Designing a minibinder against an Mce-associated membrane protein

The site on this Mce-associated membrane protein from Aeromicrobium sp. Root495 posed a problem of mixed chemistry. Nonpolar side chains from its helices and strands formed a surface bordered by lysine, arginine and glutamate, so a binder had to cover the greasy part while accommodating charges of both signs. All structures and binding outcomes described here came from computation, and none was measured.

Target sequence, possibly one domain of the protein: MLANVAFLVVQDPSADALSEDEQTALTSAEARVGAMLTFSHSDLQADLSVARSNATGSFQKKYSRLLDSIVASSAGREKVTTRSVVTSAGVERTRGSSVTVLALVRSTTTVGSRKPAAEQLQLRVTLRPVQGQWLISDLRPI

Starting binder sequence: MSKKSKSMLSLVYLFLRIYFKIFALKGRKITPEEAEAFSKFLEEARKSPESRRKAAKEFEEIAKDNKDLLEFFKEMFKVMDEFAKEEEEEEQ

The 92-residue binder began with its first helix lying across the nonpolar surface and its fourth helix alongside the target stretch from K62 to S73. Each design was made from the running best and compared with it. Changes always refer to binder residues.

1. L11F enlarged a leucine in the first helix that sat among target F59, Y63, L66 and L139. Predicted binding was reduced, and the starting design remained the running best. The variant had no reliable bound pose, so its contacts could not be read. Aromatic neighbours can favor phenylalanine, but this enclosed space probably suited the size and shape of leucine better than a rigid ring.

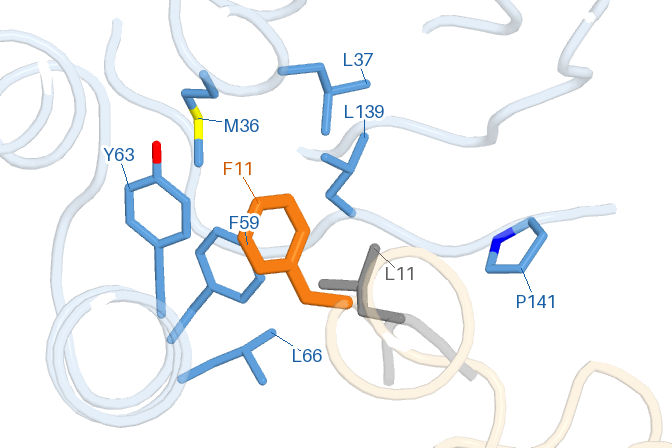
L11F is shown near target F59, Y63, L66 and L139, with the old side chain in gray, the new one in orange and target residues in blue. Dashes in these pictures mark polar contacts in a single prediction; a bond that most other predictions lack is treated as absent in the text.

2. F83W put a larger ring in the fourth helix, where phenylalanine had rested against target K62, R65 and L66. The change was predicted to weaken binding and was dropped. The binder could not be placed with confidence. Lysine and arginine have hydrocarbon stems that can support a ring, and the space between these stems and the leucine may have been a poorer match for an indole.

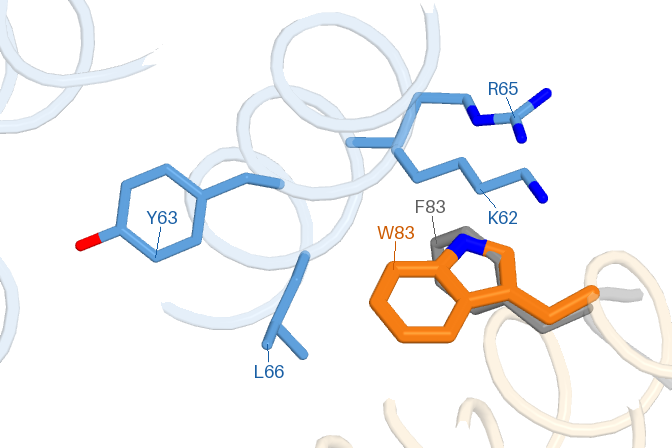
F83W is shown with target K62, Y63, R65 and L66.

3. L25M altered a first-helix residue that touched target A117 and made a backbone hydrogen bond with target R114. Predicted binding was improved, and this design became the running best. Methionine preserved both interactions and also reached target V111. Its longer, unbranched side chain probably settled onto these strand residues more easily than leucine, covering additional nonpolar surface.

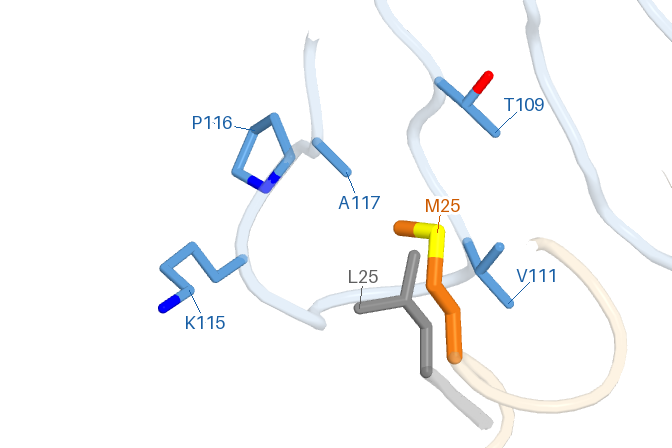
L25M is shown beside target T109, V111 and A117.

4. E75L/E90L replaced two glutamates in the fourth helix. E75 had lain against target S73, and E90 had formed a salt bridge with target K62. The pair was predicted to be strongly deleterious and was discarded. No dependable pose emerged. Leucine cannot pair with a lysine's charge, and both changes put grease at the polar margin of the site, but their separate costs could not be determined.

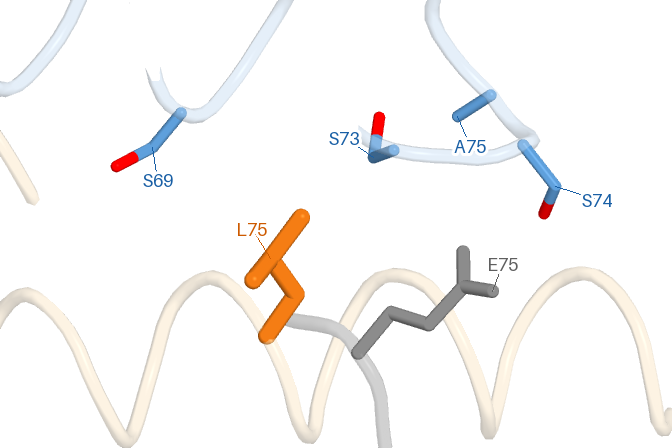
E75L is shown near target S69, S73, S74 and A75.

5. E82K/F83L changed adjacent residues in the fourth helix. E82 had no persistent partner on the target, while F83 lay on target K62, R65 and L66. Predicted binding was greatly reduced, so the running best stood. The binding mode became uncertain. Together with F83W, this suggested that phenylalanine fitted better than either a larger or a smaller side chain, although the charge reversal at 82, near a basic part of the target, could also have been responsible.

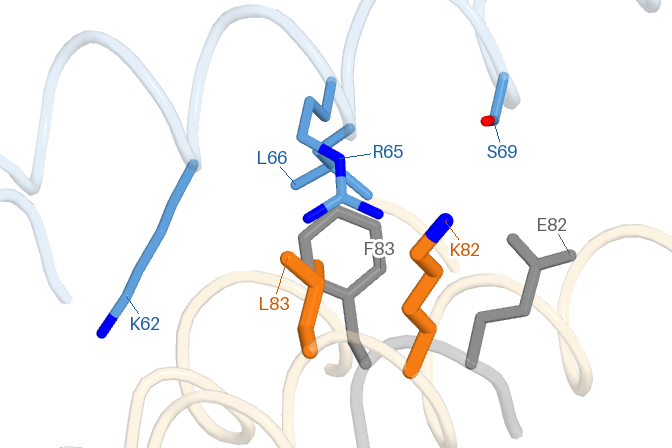
E82K/F83L is shown with target K62, R65, L66 and S69.

6. V12Y/K21W introduced two aromatics into the first helix. V12 had touched target L66, and K21 had paired with the charge of target E119. The changes were predicted to weaken binding severely, and neither was kept. Modelling gave no convincing complex. Tyrosine may have crowded the space that valine filled, while tryptophan put a bulky neutral ring beside a carboxylate. Either or both could have mattered.

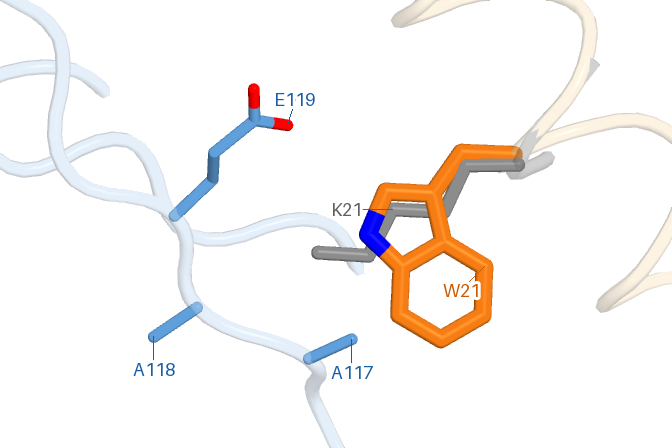
K21W is shown next to target A117, A118 and E119.

7. M8Q/E82L replaced a methionine near the start of the first helix, in contact with target F59 and K62, along with the fourth-helix glutamate that lacked a regular partner. Predicted binding was sharply reduced, and the design was set aside. Its pose was unreliable. A polar amide would plausibly be a poor substitute for methionine against an aromatic ring. However, this design and design 5 both removed E82, so an indirect role for that acid remained possible.

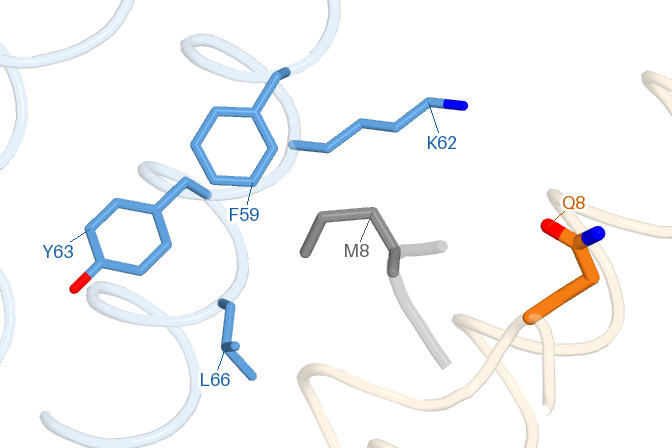
M8Q is shown with target F59, K62, Y63 and L66, with the variant laid onto the earlier design's pose.

8. L14M/K21R made two conservative changes in the first helix. L14 had rested on target L121 and P141, and K21 had formed the salt bridge with target E119. Predicted binding was greatly improved, and both changes joined L25M in the running best. M14 retained the leucine's partners. R21 kept the salt bridge, lay against E119 and added a hydrogen bond to the backbone of target A118, while binder K26 lost its salt bridge with target E78. Arginine's additional hydrogen-bond donors offered one explanation and methionine's flexibility another, but the gain could be assigned only to the pair.

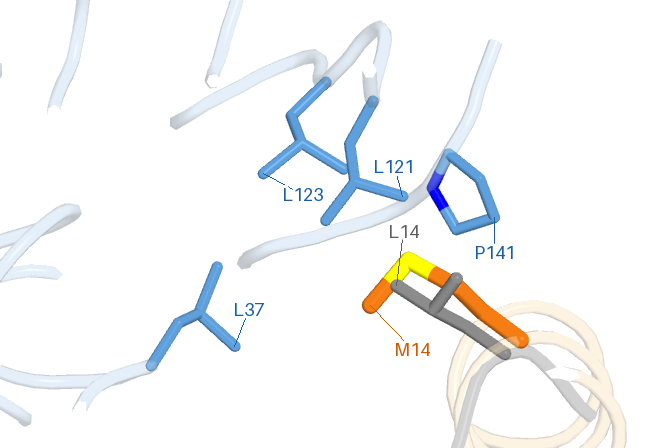
L14M is shown among target L37, L121, L123 and P141.

9. R17Y exchanged the other first-helix residue that formed a salt bridge with target E119. This was predicted to be deleterious, and the arginine stayed. Tyrosine only grazed E119, and although binder K26 regained its bridge to target E78, that apparently did not compensate. As a single change, it gave fairly direct evidence that a long, positively charged side chain suited position 17.

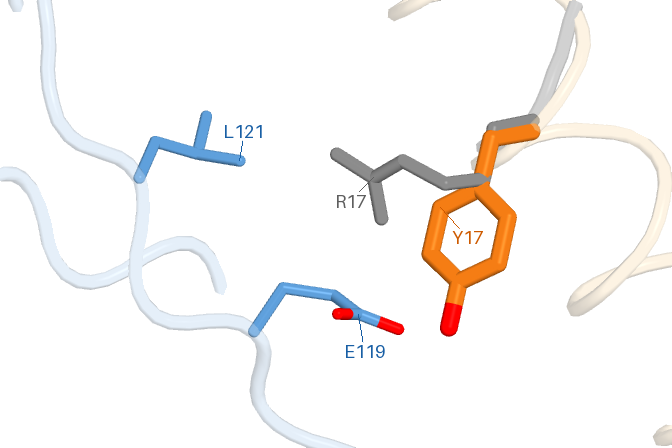
R17Y is shown beside target E119 and L121.

10. F15I/E86R altered both contacting helices. F15, in the first, was nestled among target L37, Y63, L66, L67 and V71, while E86, in the fourth, paired with target R65. Predicted binding was reduced by a wide margin, and the running best was retained. No trustworthy pose was found. Isoleucine probably left part of the phenylalanine's pocket empty, and arginine would have set one positive charge against another. The two effects were not separated.

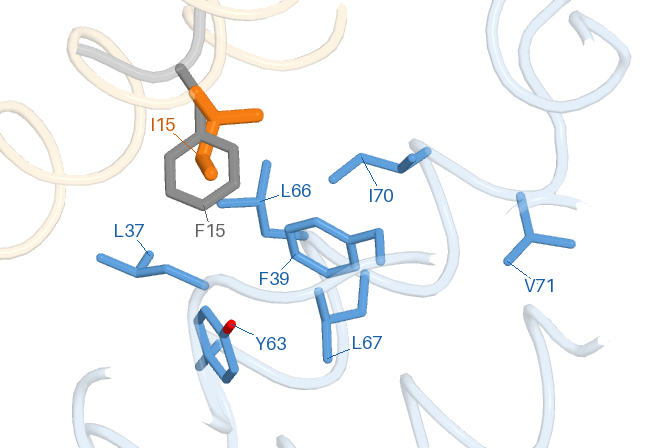
F15I is shown among target L37, Y63, L66, L67, I70 and V71.

11. M8F/K26A changed opposite ends of the first helix. M8 had contacted target F59, K62 and L66, and K26 had leaned against target E78. The pair was predicted to be beneficial and was carried into the running best. F8 kept the methionine's partners and added target Y63, while A26 made a backbone hydrogen bond with target R114. Elsewhere, binder K6 gained a backbone hydrogen bond with target R140, and binder R28 and E75 formed salt bridges with target E78 and R77, respectively. The new ring may have filled the aromatic patch better, consistent with the result for glutamine in design 7, and removing the lysine may have freed E78 for R28. Neither change was tested alone.

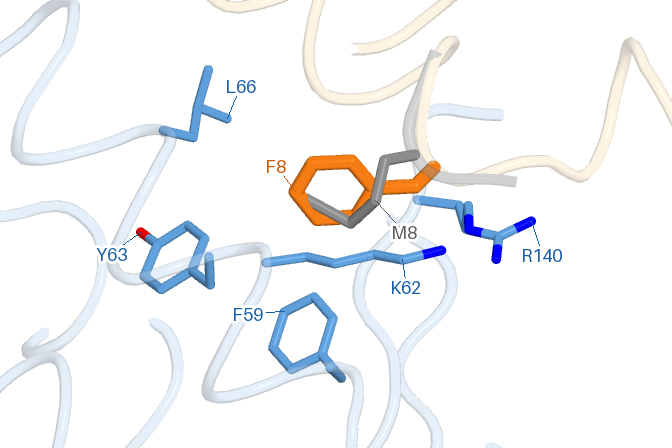
M8F is shown with target F59, K62, Y63 and L66.

12. S10D/E71K changed a first-helix serine that touched target P141 and a fourth-helix glutamate with no lasting target contact. Predicted binding was essentially unchanged, so the running best carried on without them. Aspartate still touched the proline, and lysine likewise found no stable partner. Both positions were probably exposed enough for water to accommodate the altered charges.

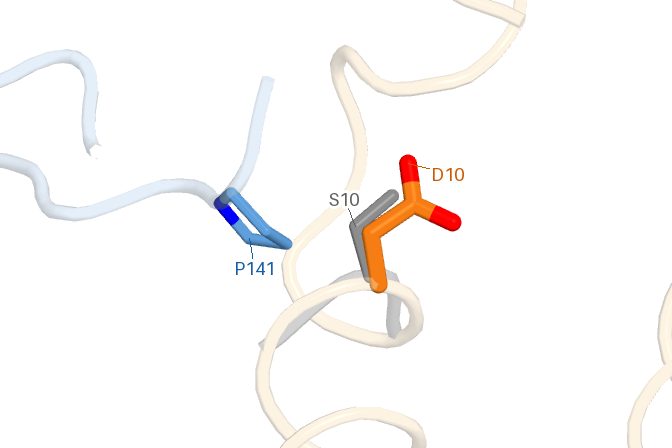
S10D is shown beside target P141.

13. S10D/Y19Q combined the same change beside target P141 with replacement of a first-helix tyrosine that lay on target I70, V71 and S74. The combination was predicted to be neutral and was not adopted. D10 stayed against P141, but Q19 retained only I70. Binder R21 drew against target E119, while binder L11, F15 and M76 lost contact with target L66, V71 and I70, respectively. The contacts did not explain why this thinner packing had so little predicted cost.

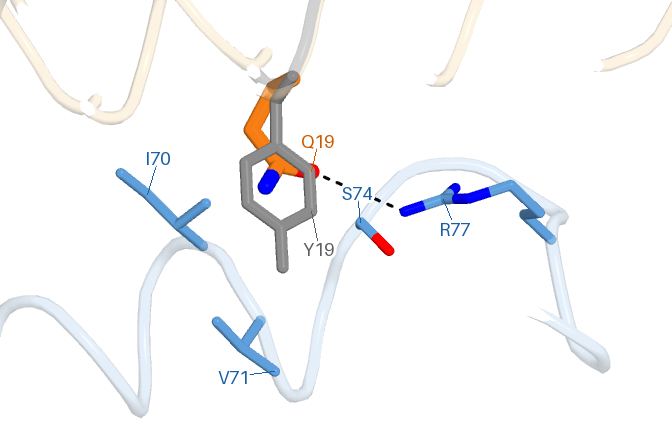
Y19Q is shown near target I70, V71, S74 and R77.

14. M80L/A84V changed two fourth-helix residues, neither of which consistently touched the target. Predicted binding stayed about the same, as did the running best. The new side chains also made no regular contact, although binder L11 slipped away from target P141. Modest nonpolar exchanges outside the contact surface seemed to be tolerated.

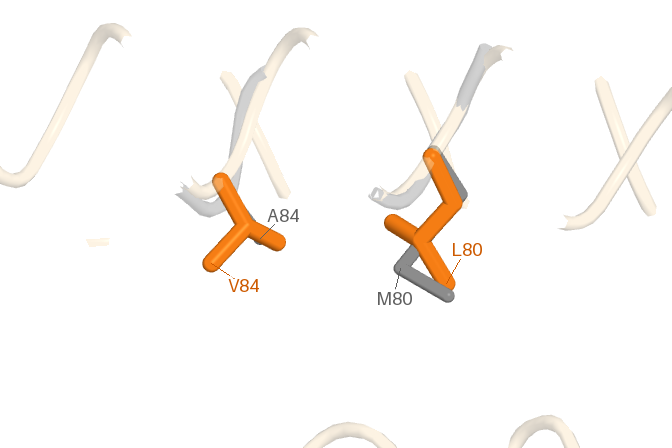
M80L/A84V is shown, with no target residue close enough to be drawn.

15. S10D/R21E paired the aspartate beside target P141 with a charge reversal at R21, which had bonded to target E119 and the backbone of target A118. Predicted binding was effectively unchanged, and the changes were not kept. D10 held its proline contact, but E21 made no sustained contact with the target. Binder K6 gained packing against target R140, and binder M25 lost target T109. The arginine's interactions therefore appeared dispensable in this background, perhaps because glutamate could turn toward water while binder R17 served E119. This cautioned against crediting R21 alone for design 8.

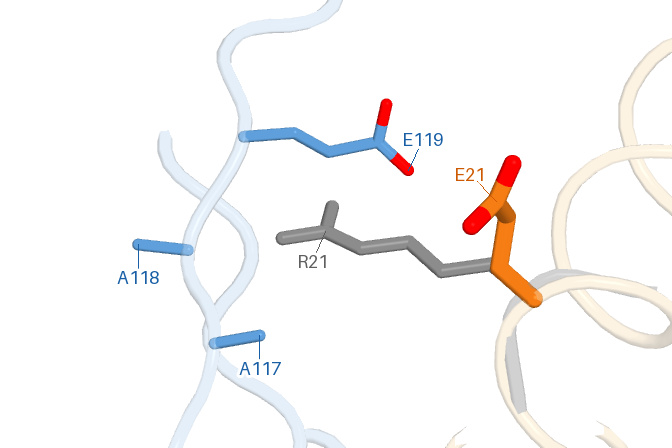
R21E is shown next to target A117, A118 and E119.

16. L11R/E86K introduced a positive charge into each contacting helix. L11 had been surrounded by target F59, Y63, L66, L139 and P141, and E86 had formed its salt bridge with target R65. The changes were predicted to weaken binding greatly and were dropped. The complex could not be modelled reliably. Burying arginine in a nonpolar pocket would be costly, and lysine facing R65 would be repelled. Both explanations agreed with earlier results at these positions, though their shares were unknown.

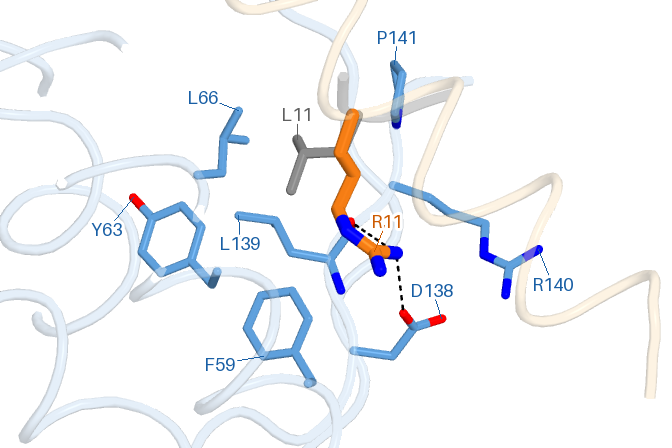
L11R is shown among target F59, Y63, L66, L139 and P141.

17. V12I/R21L lengthened the first-helix valine on target L66 and replaced the arginine that engaged target A118 and E119. The pair was predicted to be strongly deleterious, leaving the running best in place. I12 still touched L66, whereas L21 had no consistent partner. Binder A26 gained contact with target E78, but binder L11 and F15 lost target L66 and L67, respectively. Since R21E had been tolerated, loss of the arginine's bonds was an unlikely explanation by itself. Isoleucine may have disturbed the neighbouring core, or position 21 may have disfavored a hydrophobic residue. Both readings also fitted V12Y/K21W.

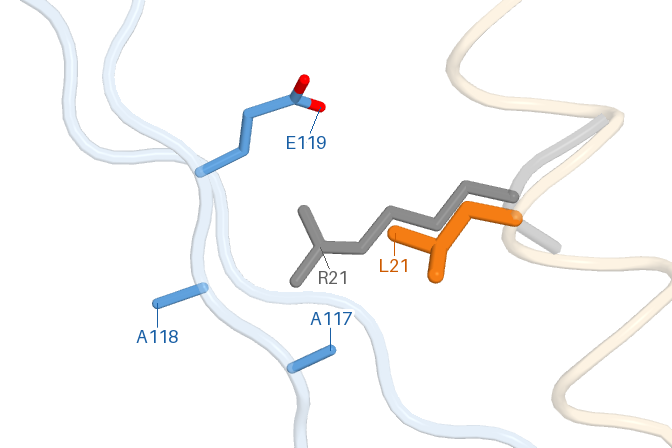
R21L is shown next to target A117, A118 and E119.

The best design overall was design 11, carrying M8F/L14M/K21R/L25M/K26A. Its predicted binding was greatly improved over the start, and its interface was modelled with confidence.

Final binder sequence: MSKKSKSFLSLVYMFLRIYFRIFAMAGRKITPEEAEAFSKFLEEARKSPESRRKAAKEFEEIAKDNKDLLEFFKEMFKVMDEFAKEEEEEEQ

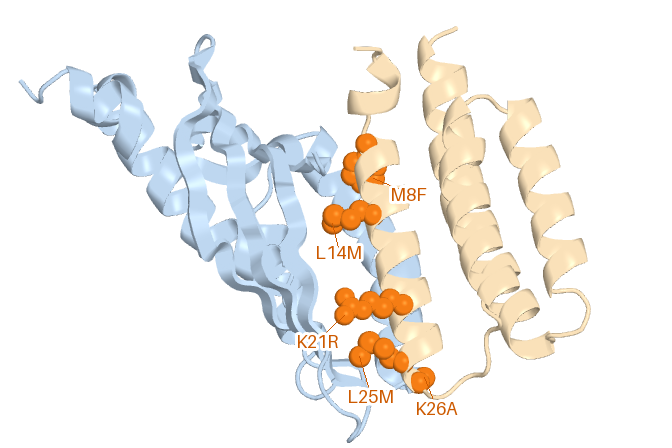
The final complex is shown with the target in pale blue, the binder in pale orange and the side chains that differ from the start as orange spheres.

For this target, the predictions favored a closely fitted nonpolar face on the binder's first helix. F8, L11, V12 and F15 covered the patch around target F59, Y63 and L66, with leucine preferred at 11 in a direct comparison with phenylalanine. Along the strands, M14 met target L121, L123 and P141, while I18 and I22, both untested, continued the packing. Flexible methionine at 25 suited target V111 and A117, and alanine sufficed at 26. On the fourth helix, phenylalanine at 83 was the favored partner for target R65 and L66.

Around that core, the predictions favored complementary charges: binder R17 for target E119, R28 for target E78, and E75, E86 and E90 for target R77, R65 and K62, respectively. Of these, only R17 was tested alone. Binder position 21 accepted long polar side chains of either charge, and positions 10, 19, 71, 80 and 84 tolerated the changes tried. The predictions argued against larger rings at 11 and 83 and against tyrosine at 17. Less certainly, because the evidence came from paired changes, they also disfavored polar residues at 8 and 11, extra bulk at 12, a smaller side chain at 15, hydrophobic residues at 21, and loss or reversal of the fourth helix's acids at 75, 82, 86 and 90.